Swapping side chains on a minibinder for cytochrome c

The target is a cytochrome c from an unclassified Oceanobacter, possibly just one domain of the protein. The site is a mostly helical surface with an adjoining loop, and the binder is an 87-residue helical miniprotein. Structures and binding outcomes here are all predictions, with no affinity measurements behind them.

Target sequence: MKHLIVLFLLAASAATYAEHPAVEQRQQLFEEIEEQTDYLEQSVDDEHWSEVETTALKLDQQVQRLLTLFPPESSGEGRSRKAVWRHWDAFERDMMSWQMAYRDIAAAAVAEVSNEDALDQITSACRSCHRKYRSLW

Starting binder: LDPLDELFADFDRRLAEIMKTSKNGYEAFRRLIAVLKEFREEFREWFRQFEDVDGGENRKELKKQFKEAFRELLREFREKMRKFWAR

Predicted structure:
Amino acid sequence: MKHLIVLFLLAASAATYAEHPAVEQRQQLFEEIEEQTDYLEQSVDDEHWSEVETTALKLDQQVQRLLTLFPPESSGEGRSRKAVWRHWDAFERDMMSWQMAYRDIAAAAVAEVSNEDALDQITSACRSCHRKYRSLW
Amino acid sequence: LDPLDELFADFDRRLAEIMKTSKNGYEAFRRLIAVLKEFREEFREWFRQFEDVDGGENRKELKKQFKEAFRELLREFREKMRKFWAR
């Protein structure tokens, strides 16, 4: 009973600053996607086609998971602008287009060729997403 | 028919079946990857026949033609996937 009271009091003081759990998860996933995209690009440059395919397939699933990390209750929290939720259909289309670029890269890797248009598209998508949906300050 | 033309014609038929029978874009994509790997192996097996015939010149040209045709098929698939996904 004494230990339960202590744990309860500590948990209560932490709760006053908690953001929605999705905020930290989407920030961590964005960072992971950036790291994996750098690895993907290096793998293309090195012509490691099996690794390109594997990494691109992983990135496809990471973008899919990312789309689930914008619940309405987290609107505007963290580094995401409210425009994401205001223009959800456009945001979803942008994310799906980004996902398609990874799929194009994976398909090309099976034939042991690079897809320069898709590689340019993922670079452009990262820049465009930051401009439209990410708070700078 | 040109053996490369037959290989790519078979791929087109299998692509059309994937687009017709898949429940969603992700299922279509996973099936596409499997079909592409089968196509690559079919090409490699067919291509192996020329290792014993003559030189590297004919083999180099066939490989170049394969890569060019494959890039074109991927470009066409990308366009079809965009339309399929929108549905």

Each round alters the parent sequence, meaning the best design so far, and is judged against it. Swaps always refer to the binder.

Q: Round 1 makes Y26A and K37E in helix 2. What happens?

A: The variant is a poorer predicted binder and is dropped. In the parent, Tyr26 rests against target Gln61 and Lys37 forms a salt bridge with target Glu53. The variant cannot be placed reliably. Losing the ring or setting acid against acid could each be responsible.

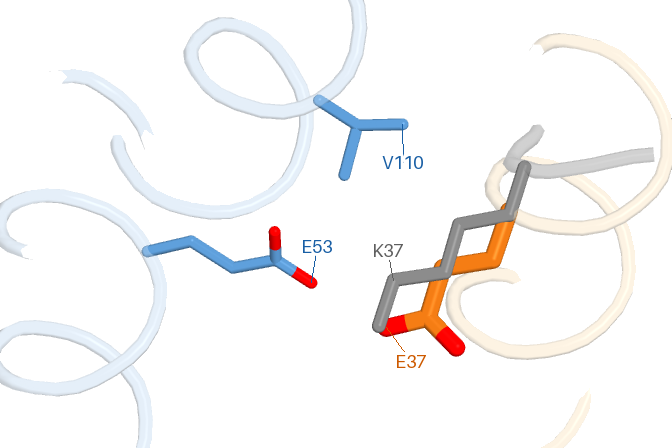
K37E near target Glu53 and Val110, with the old side chain gray, the new one orange and target residues blue. Here and below, any dashes link polar atoms that lie close in one sampled model; the text counts only contacts that most of the models share.

Q: How do I33L and F77Y fare in round 2?

A: They are predicted to stabilize the complex, and both are kept. Ile33 lies against target Ala106 and Ala107, whereas Leu33 spans Leu57, Ala107 and Val110, perhaps fitting this nonpolar patch better. In helix 3, Tyr77 grazes target Arg103 and Asp104, where Phe77 had no lasting contact. Binder Tyr26 also gains Arg103, so credit cannot be assigned.

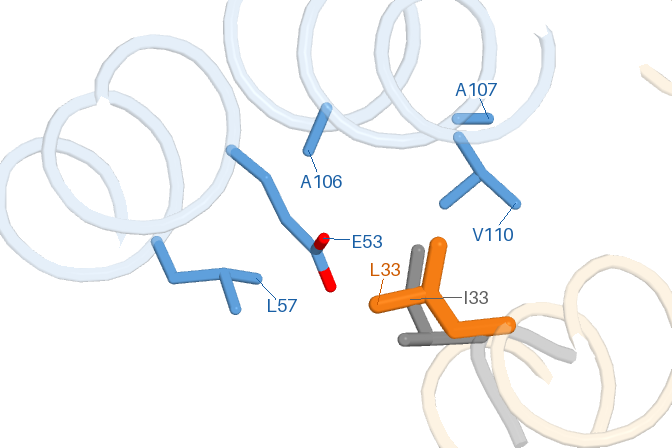
I33L with target Leu57, Ala106, Ala107 and Val110.

Q: What do F29E, L36I and K37M do in round 3?

A: They yield a much poorer predicted binder, with no dependable placement, and are discarded. In the parent, Phe29 covers target Leu57 and Arg103, Leu36 covers Ala107 and Val110, and Lys37 pairs with Glu53. Putting a charge in place of the ring while removing the salt bridge is plausibly costly.

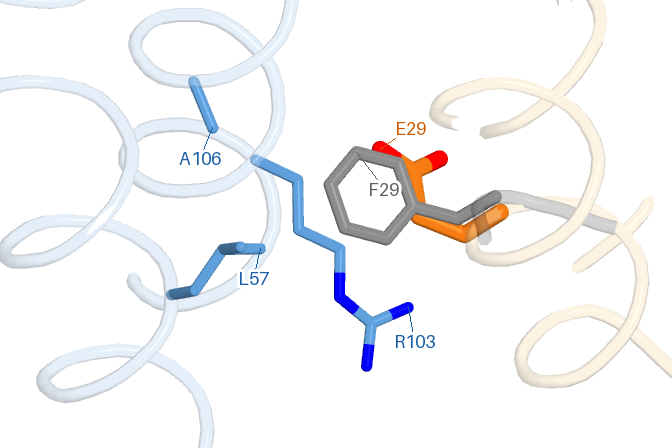
F29E overlaid on the parent's pose, near target Leu57, Arg103 and Ala106.

Q: Round 4 changes helix 3 with R71F and A86M. What follows?

A: A better predicted binder results and becomes the parent. Arg71 leans on target Val113 and hydrogen-bonds to the Ser114 backbone, while Phe71 only brushes them. Met86 just reaches target Met96, which alanine did not, and binder Arg30 gains Leu57. These modest contacts do not clearly explain the gain.

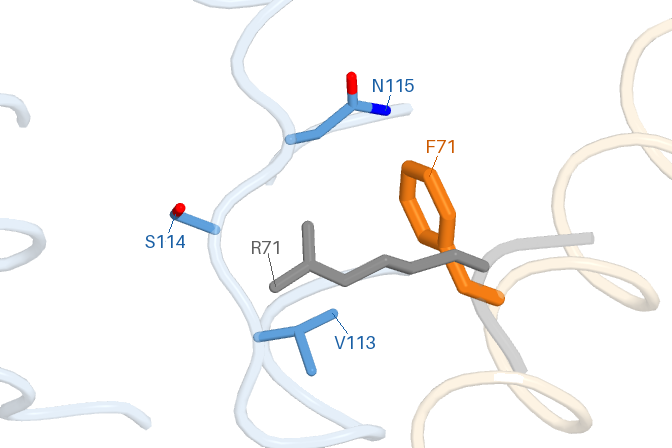
R71F beside target Val113, Ser114 and Asn115.

Q: What is the effect of G25P, Y26D and F71R in round 5?

A: The set is predicted to stabilize the complex and carries forward. Asp26 trades tyrosine's contact with target Gln61 for a salt bridge to Arg103, a plausible source of the gain. Pro25 skims Arg103 as glycine did, and the restored Arg71 settles against Val113. Binder Arg30 lets go of Leu57.

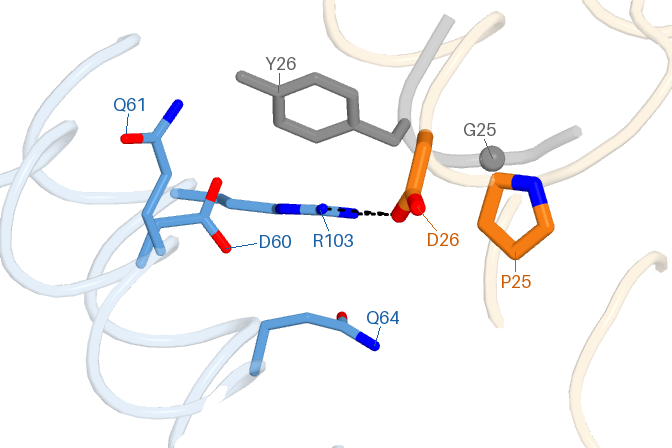
Y26D and G25P near target Gln61, Gln64 and Arg103.

Q: Round 6 makes R78H alone. How does it compare?

A: This is a better predicted binder, and the new parent. Arg78, in helix 3, forms a salt bridge with target Asp104. His78 hydrogen-bonds to that acid and also lies against Met100, although binder Phe70 loses Val110. A compact polar ring may suit neighboring acidic and nonpolar residues better than a long, flexible cation.

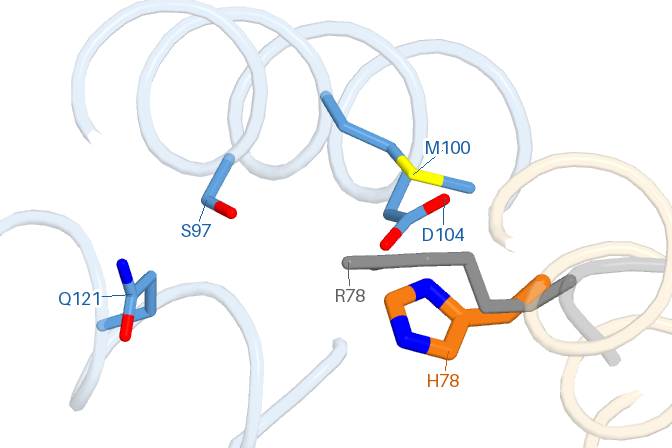
R78H with target Met100 and Asp104.

Q: What about R82V and W85F in round 7?

A: Predicted binding is essentially unchanged, so the parent stays. Val82 keeps arginine's contact with target Met100. Trp85 spreads across Met96, Gln99, Met100 and Arg103, while Phe85 merely grazes Met96. Binder Met86 picks up Met100, which may compensate.

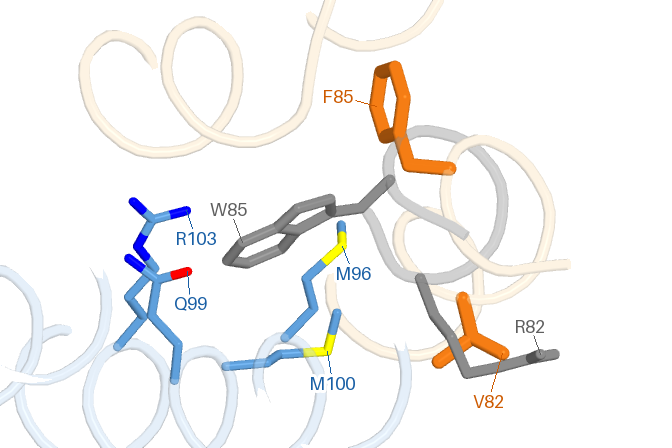
W85F and R82V by target Met96, Gln99, Met100 and Arg103.

Q: Round 8 combines L36F, R40K and R71Y. What is the result?

A: The combination is predicted to destabilize the complex severely and is dropped. Lys40 replaces arginine's side-chain contact with target Val110 with a hydrogen bond to its backbone and a salt bridge to Glu112. Tyr71 keeps Val113 and bonds to Asn115. But Phe36 loses Ala107 and scarcely reaches Val110, and binder Trp85 leaves Met96, Gln99 and Met100. The lost packing apparently outweighs the new bonds.

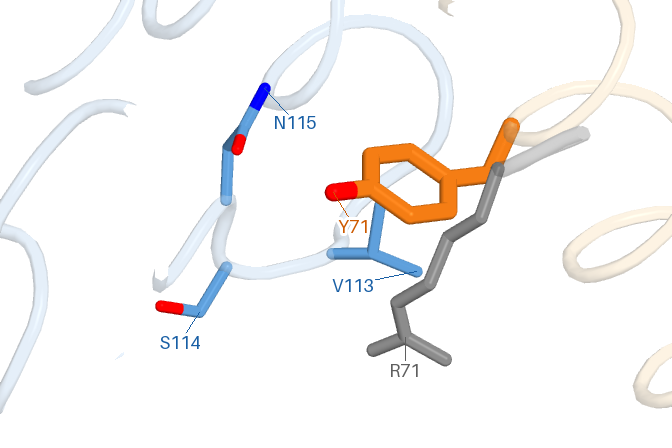
R71Y with target Val113, Ser114 and Asn115.

Q: Where do L36K, M81E and M86R lead in round 9?

A: They give a far poorer predicted binder, which is discarded. The binder docks differently: Lys36 pairs with target Glu34 and Asp38, away from leucine's Ala107 and Val110. Glu81 loses methionine's hold on Met100, and Arg86 grazes target Trp137 instead of covering Met96 and Ser97. Charges probably suit the original, largely nonpolar patches badly.

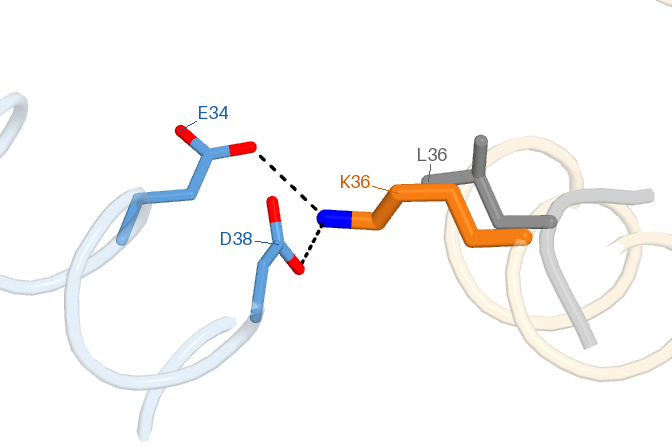
L36K near target Glu34 and Asp38, with the parent overlaid on the variant's pose.

Q: How do F66Y and Y77K in helix 3 turn out in round 10?

A: The pair is predicted to destabilize the complex and is not kept. Either ring at 66 only skims target Ala111, and Lys77 loses tyrosine's light touch on Asp104. Binder His78 gains packing against Asp104, but Leu74 loses Ala107 and Trp85 loses Met96 and Gln99, suggesting that the helix sits less snugly.

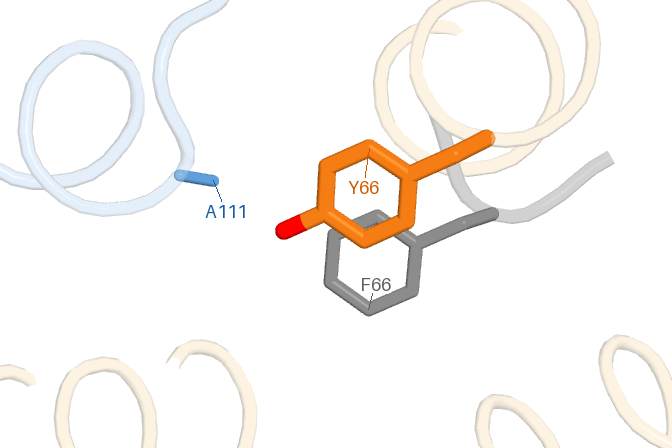
F66Y beside target Ala111.

Q: Round 11 brings F29L, L74I and Y77H. What happens?

A: A much poorer predicted binder emerges, and the parent stands. Leu29 keeps target Arg103 but loses Leu57. Ile74 hardly meets Ala108, whereas leucine covers both it and Ala107. His77 loses the faint Asp104 contact, and binder Trp85 slips off Met96 and Gln99. Shape seems to matter as well as hydrophobicity.

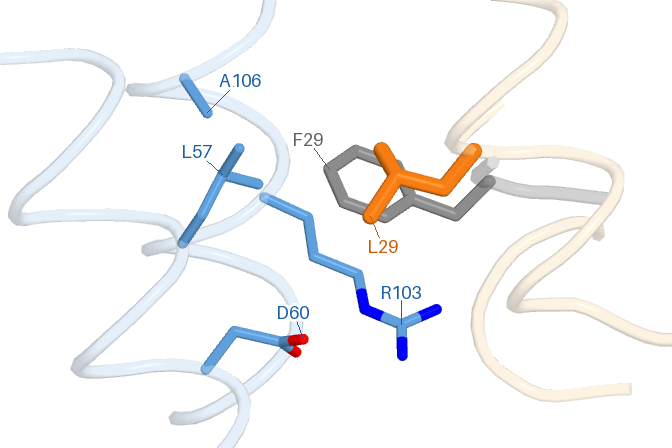
F29L among target Leu57, Asp60, Arg103 and Ala106.

Q: What does D26Q do by itself in round 12?

A: It is predicted to destabilize the complex and is set aside. Asp26 hydrogen-bonds to target Gln64 and pairs with Arg103. Neutral Gln26 keeps only Gln64, and binder Arg82 loses Met100. Letting go of Arg103 is the likely cost.

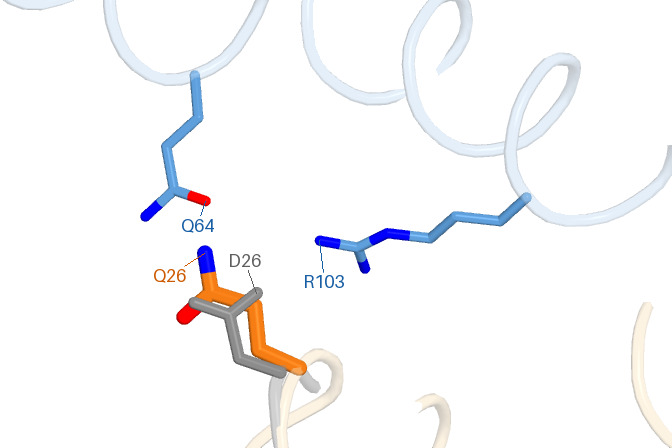
D26Q with target Gln64 and Arg103.

Q: Round 13 pairs F29Y with W85F. How does that fare?

A: It makes a poorer predicted binder and is dropped. Tyr29 retains target Leu57 and Arg103 and adds a hydrogen bond to the Arg103 backbone. Phe85 holds Met96 and Met100 but loses Gln99 and Arg103. Binder Phe70 gains Val110 while Arg82 loses Met100. W85F was tolerated in round 7, which casts suspicion on the new hydroxyl without isolating it.

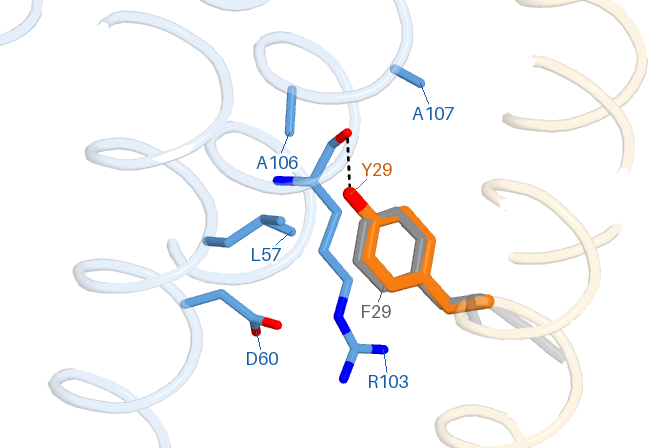
F29Y near target Leu57, Asp60 and Arg103.

Q: What comes of D26H in round 14?

A: Predicted binding stays about level, and the parent is retained. His26 gives up aspartate's bond to target Gln64 and its salt bridge, but lies against Arg103 and hydrogen-bonds to it. Read alongside D26Q, this suggests that engaging Arg103 matters more than carrying a negative charge.

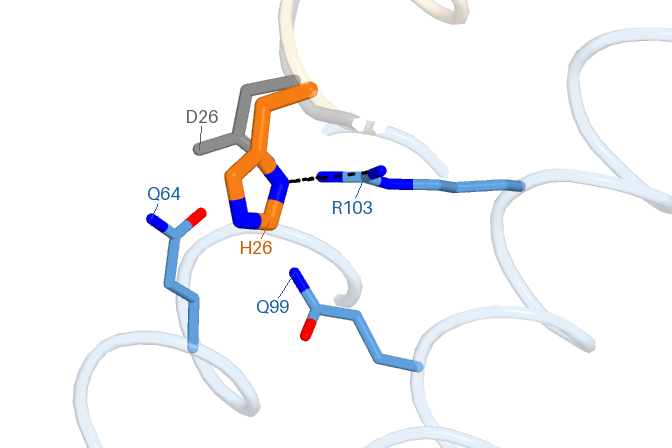
D26H with target Gln64, Gln99 and Arg103.

Q: Round 15 makes L36H and R71F. What is the outcome?

A: Together they are predicted to destabilize the complex greatly, and neither is kept. His36 still meets target Ala107 and Val110, and Phe71 adds Asn115 to Val113. Elsewhere, binder Leu74 loses Ala108, Arg82 loses Met100 and Trp85 loses Met96. Since Phe71 was part of a gain in round 4, polar histidine on a nonpolar patch is the likelier cause.

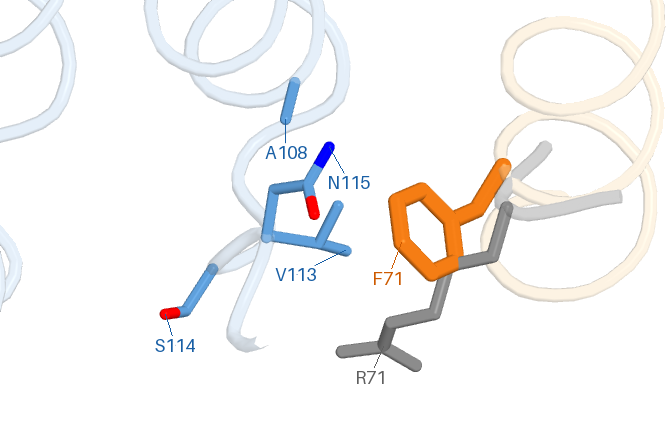
R71F by target Ala108, Val113 and Asn115.

Q: How do F29W and R71Q compare in round 16?

A: The variant is a poorer predicted binder, so the parent stays. Trp29 keeps target Leu57 and Arg103, adds Ala106 and Ala107, and hydrogen-bonds to Asp60. Gln71 rests on Val113 as arginine did. Binder Phe70 gains Val110, yet Trp85 loses Met96, Gln99 and Met100. The bulkier ring may gain locally while displacing the end of helix 3.

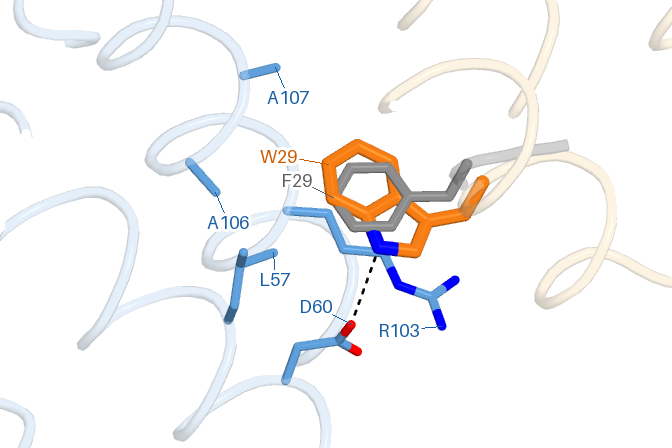
F29W with target Leu57, Asp60, Arg103, Ala106 and Ala107.

Q: What do D26Y, M81Y and W85R produce in round 17?

A: They are predicted to destabilize the complex sharply and are discarded. Tyr26 bonds to target Gln61 instead of Gln64 and touches Arg103 without a salt bridge. Tyr81 keeps Met100 and bonds to Arg103. Arg85 retains only Met96, and binder Arg82 loses Met100. Removing an acid and adding a cation near Arg103 may both hurt.

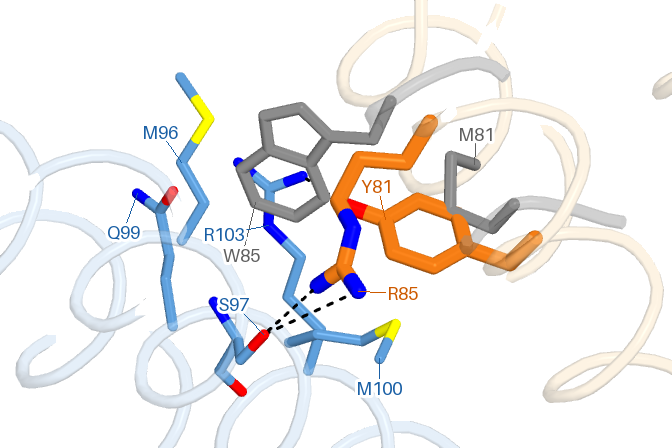
W85R and M81Y by target Met96, Gln99, Met100 and Arg103.

Q: Round 18 makes F11Q, L32F and K37R. What follows?

A: The result is a better predicted binder, and all three swaps are kept. Position 11, in helix 1, has no lasting target contact either way. Phe32 brushes target Ala107, which leucine did not, and Arg37 preserves lysine's salt bridge to Glu53 and contact with Val110. The contacts leave this gain largely unexplained.

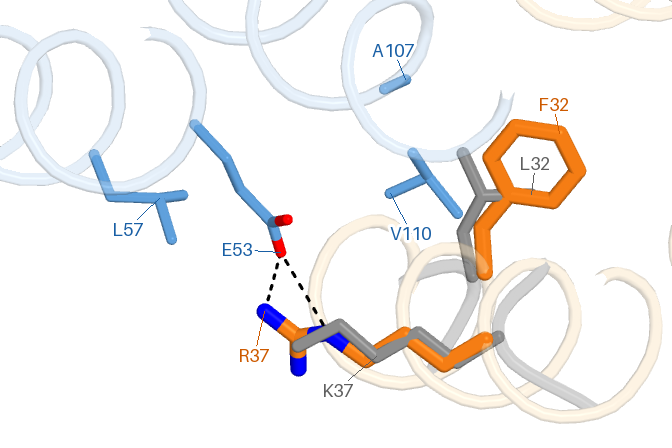
K37R and L32F with target Glu53, Leu57, Ala107 and Val110.

Q: What does L33N do in round 19?

A: It is predicted to destabilize the complex and is dropped. Leu33 sits firmly against target Leu57 and Ala107, while Asn33 only skims these, Glu53 and Val110. A small polar amide is probably a poor substitute for hydrocarbon here.

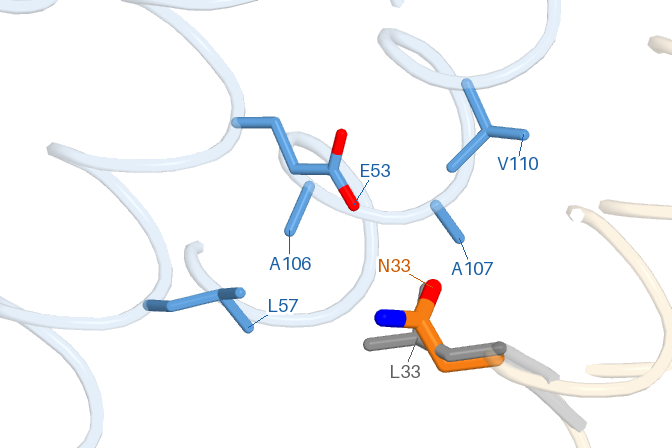
L33N near target Glu53, Leu57, Ala107 and Val110.

The best design overall comes from round 18. It carries F11Q, G25P, Y26D, L32F, I33L, K37R, F77Y, R78H and A86M, and is a far better predicted binder than the start, with a confidently modelled interface.

Final binder: LDPLDELFADQDRRLAEIMKTSKNPDEAFRRFLAVLREFREEFREWFRQFEDVDGGENRKELKKQFKEAFRELLREYHEKMRKFWMR

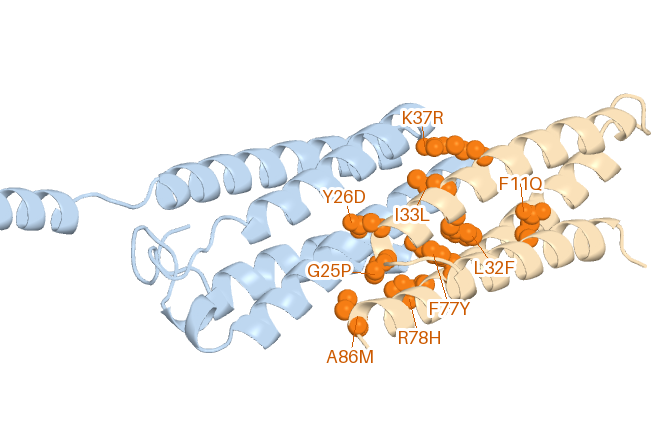
The final complex, with the target pale blue, the binder pale orange and side chains that differ from the start as orange spheres.

The predictions favor a nonpolar center supplied by binder helices 2 and 3. Phe29, Leu33, Leu36, Phe70 and Leu74 cover the target surface formed by Leu57, Ala107, Ala108, Val110 and Ala111. Met81, Trp85 and Met86 cover the region around target Met96 and Met100, although phenylalanine at 85 is tolerated alongside Val82.

At the edges, they favor matched polar partners: aspartate or histidine at 26 for target Arg103, histidine at 78 for Asp104, and basic residues at 37 and 44 for Glu53 and Glu112. Binder Lys67 and Arg71 rest against target Val113.

They disfavor asparagine at 33 and glutamine at 26. Every variant replacing Phe29 or Leu36, removing the positive charge at 37, or putting a charge at 81 or 85 also fares worse, though always with other swaps present. Extra hydrogen bonds offer no assurance of better predicted binding, especially when packing elsewhere is lost.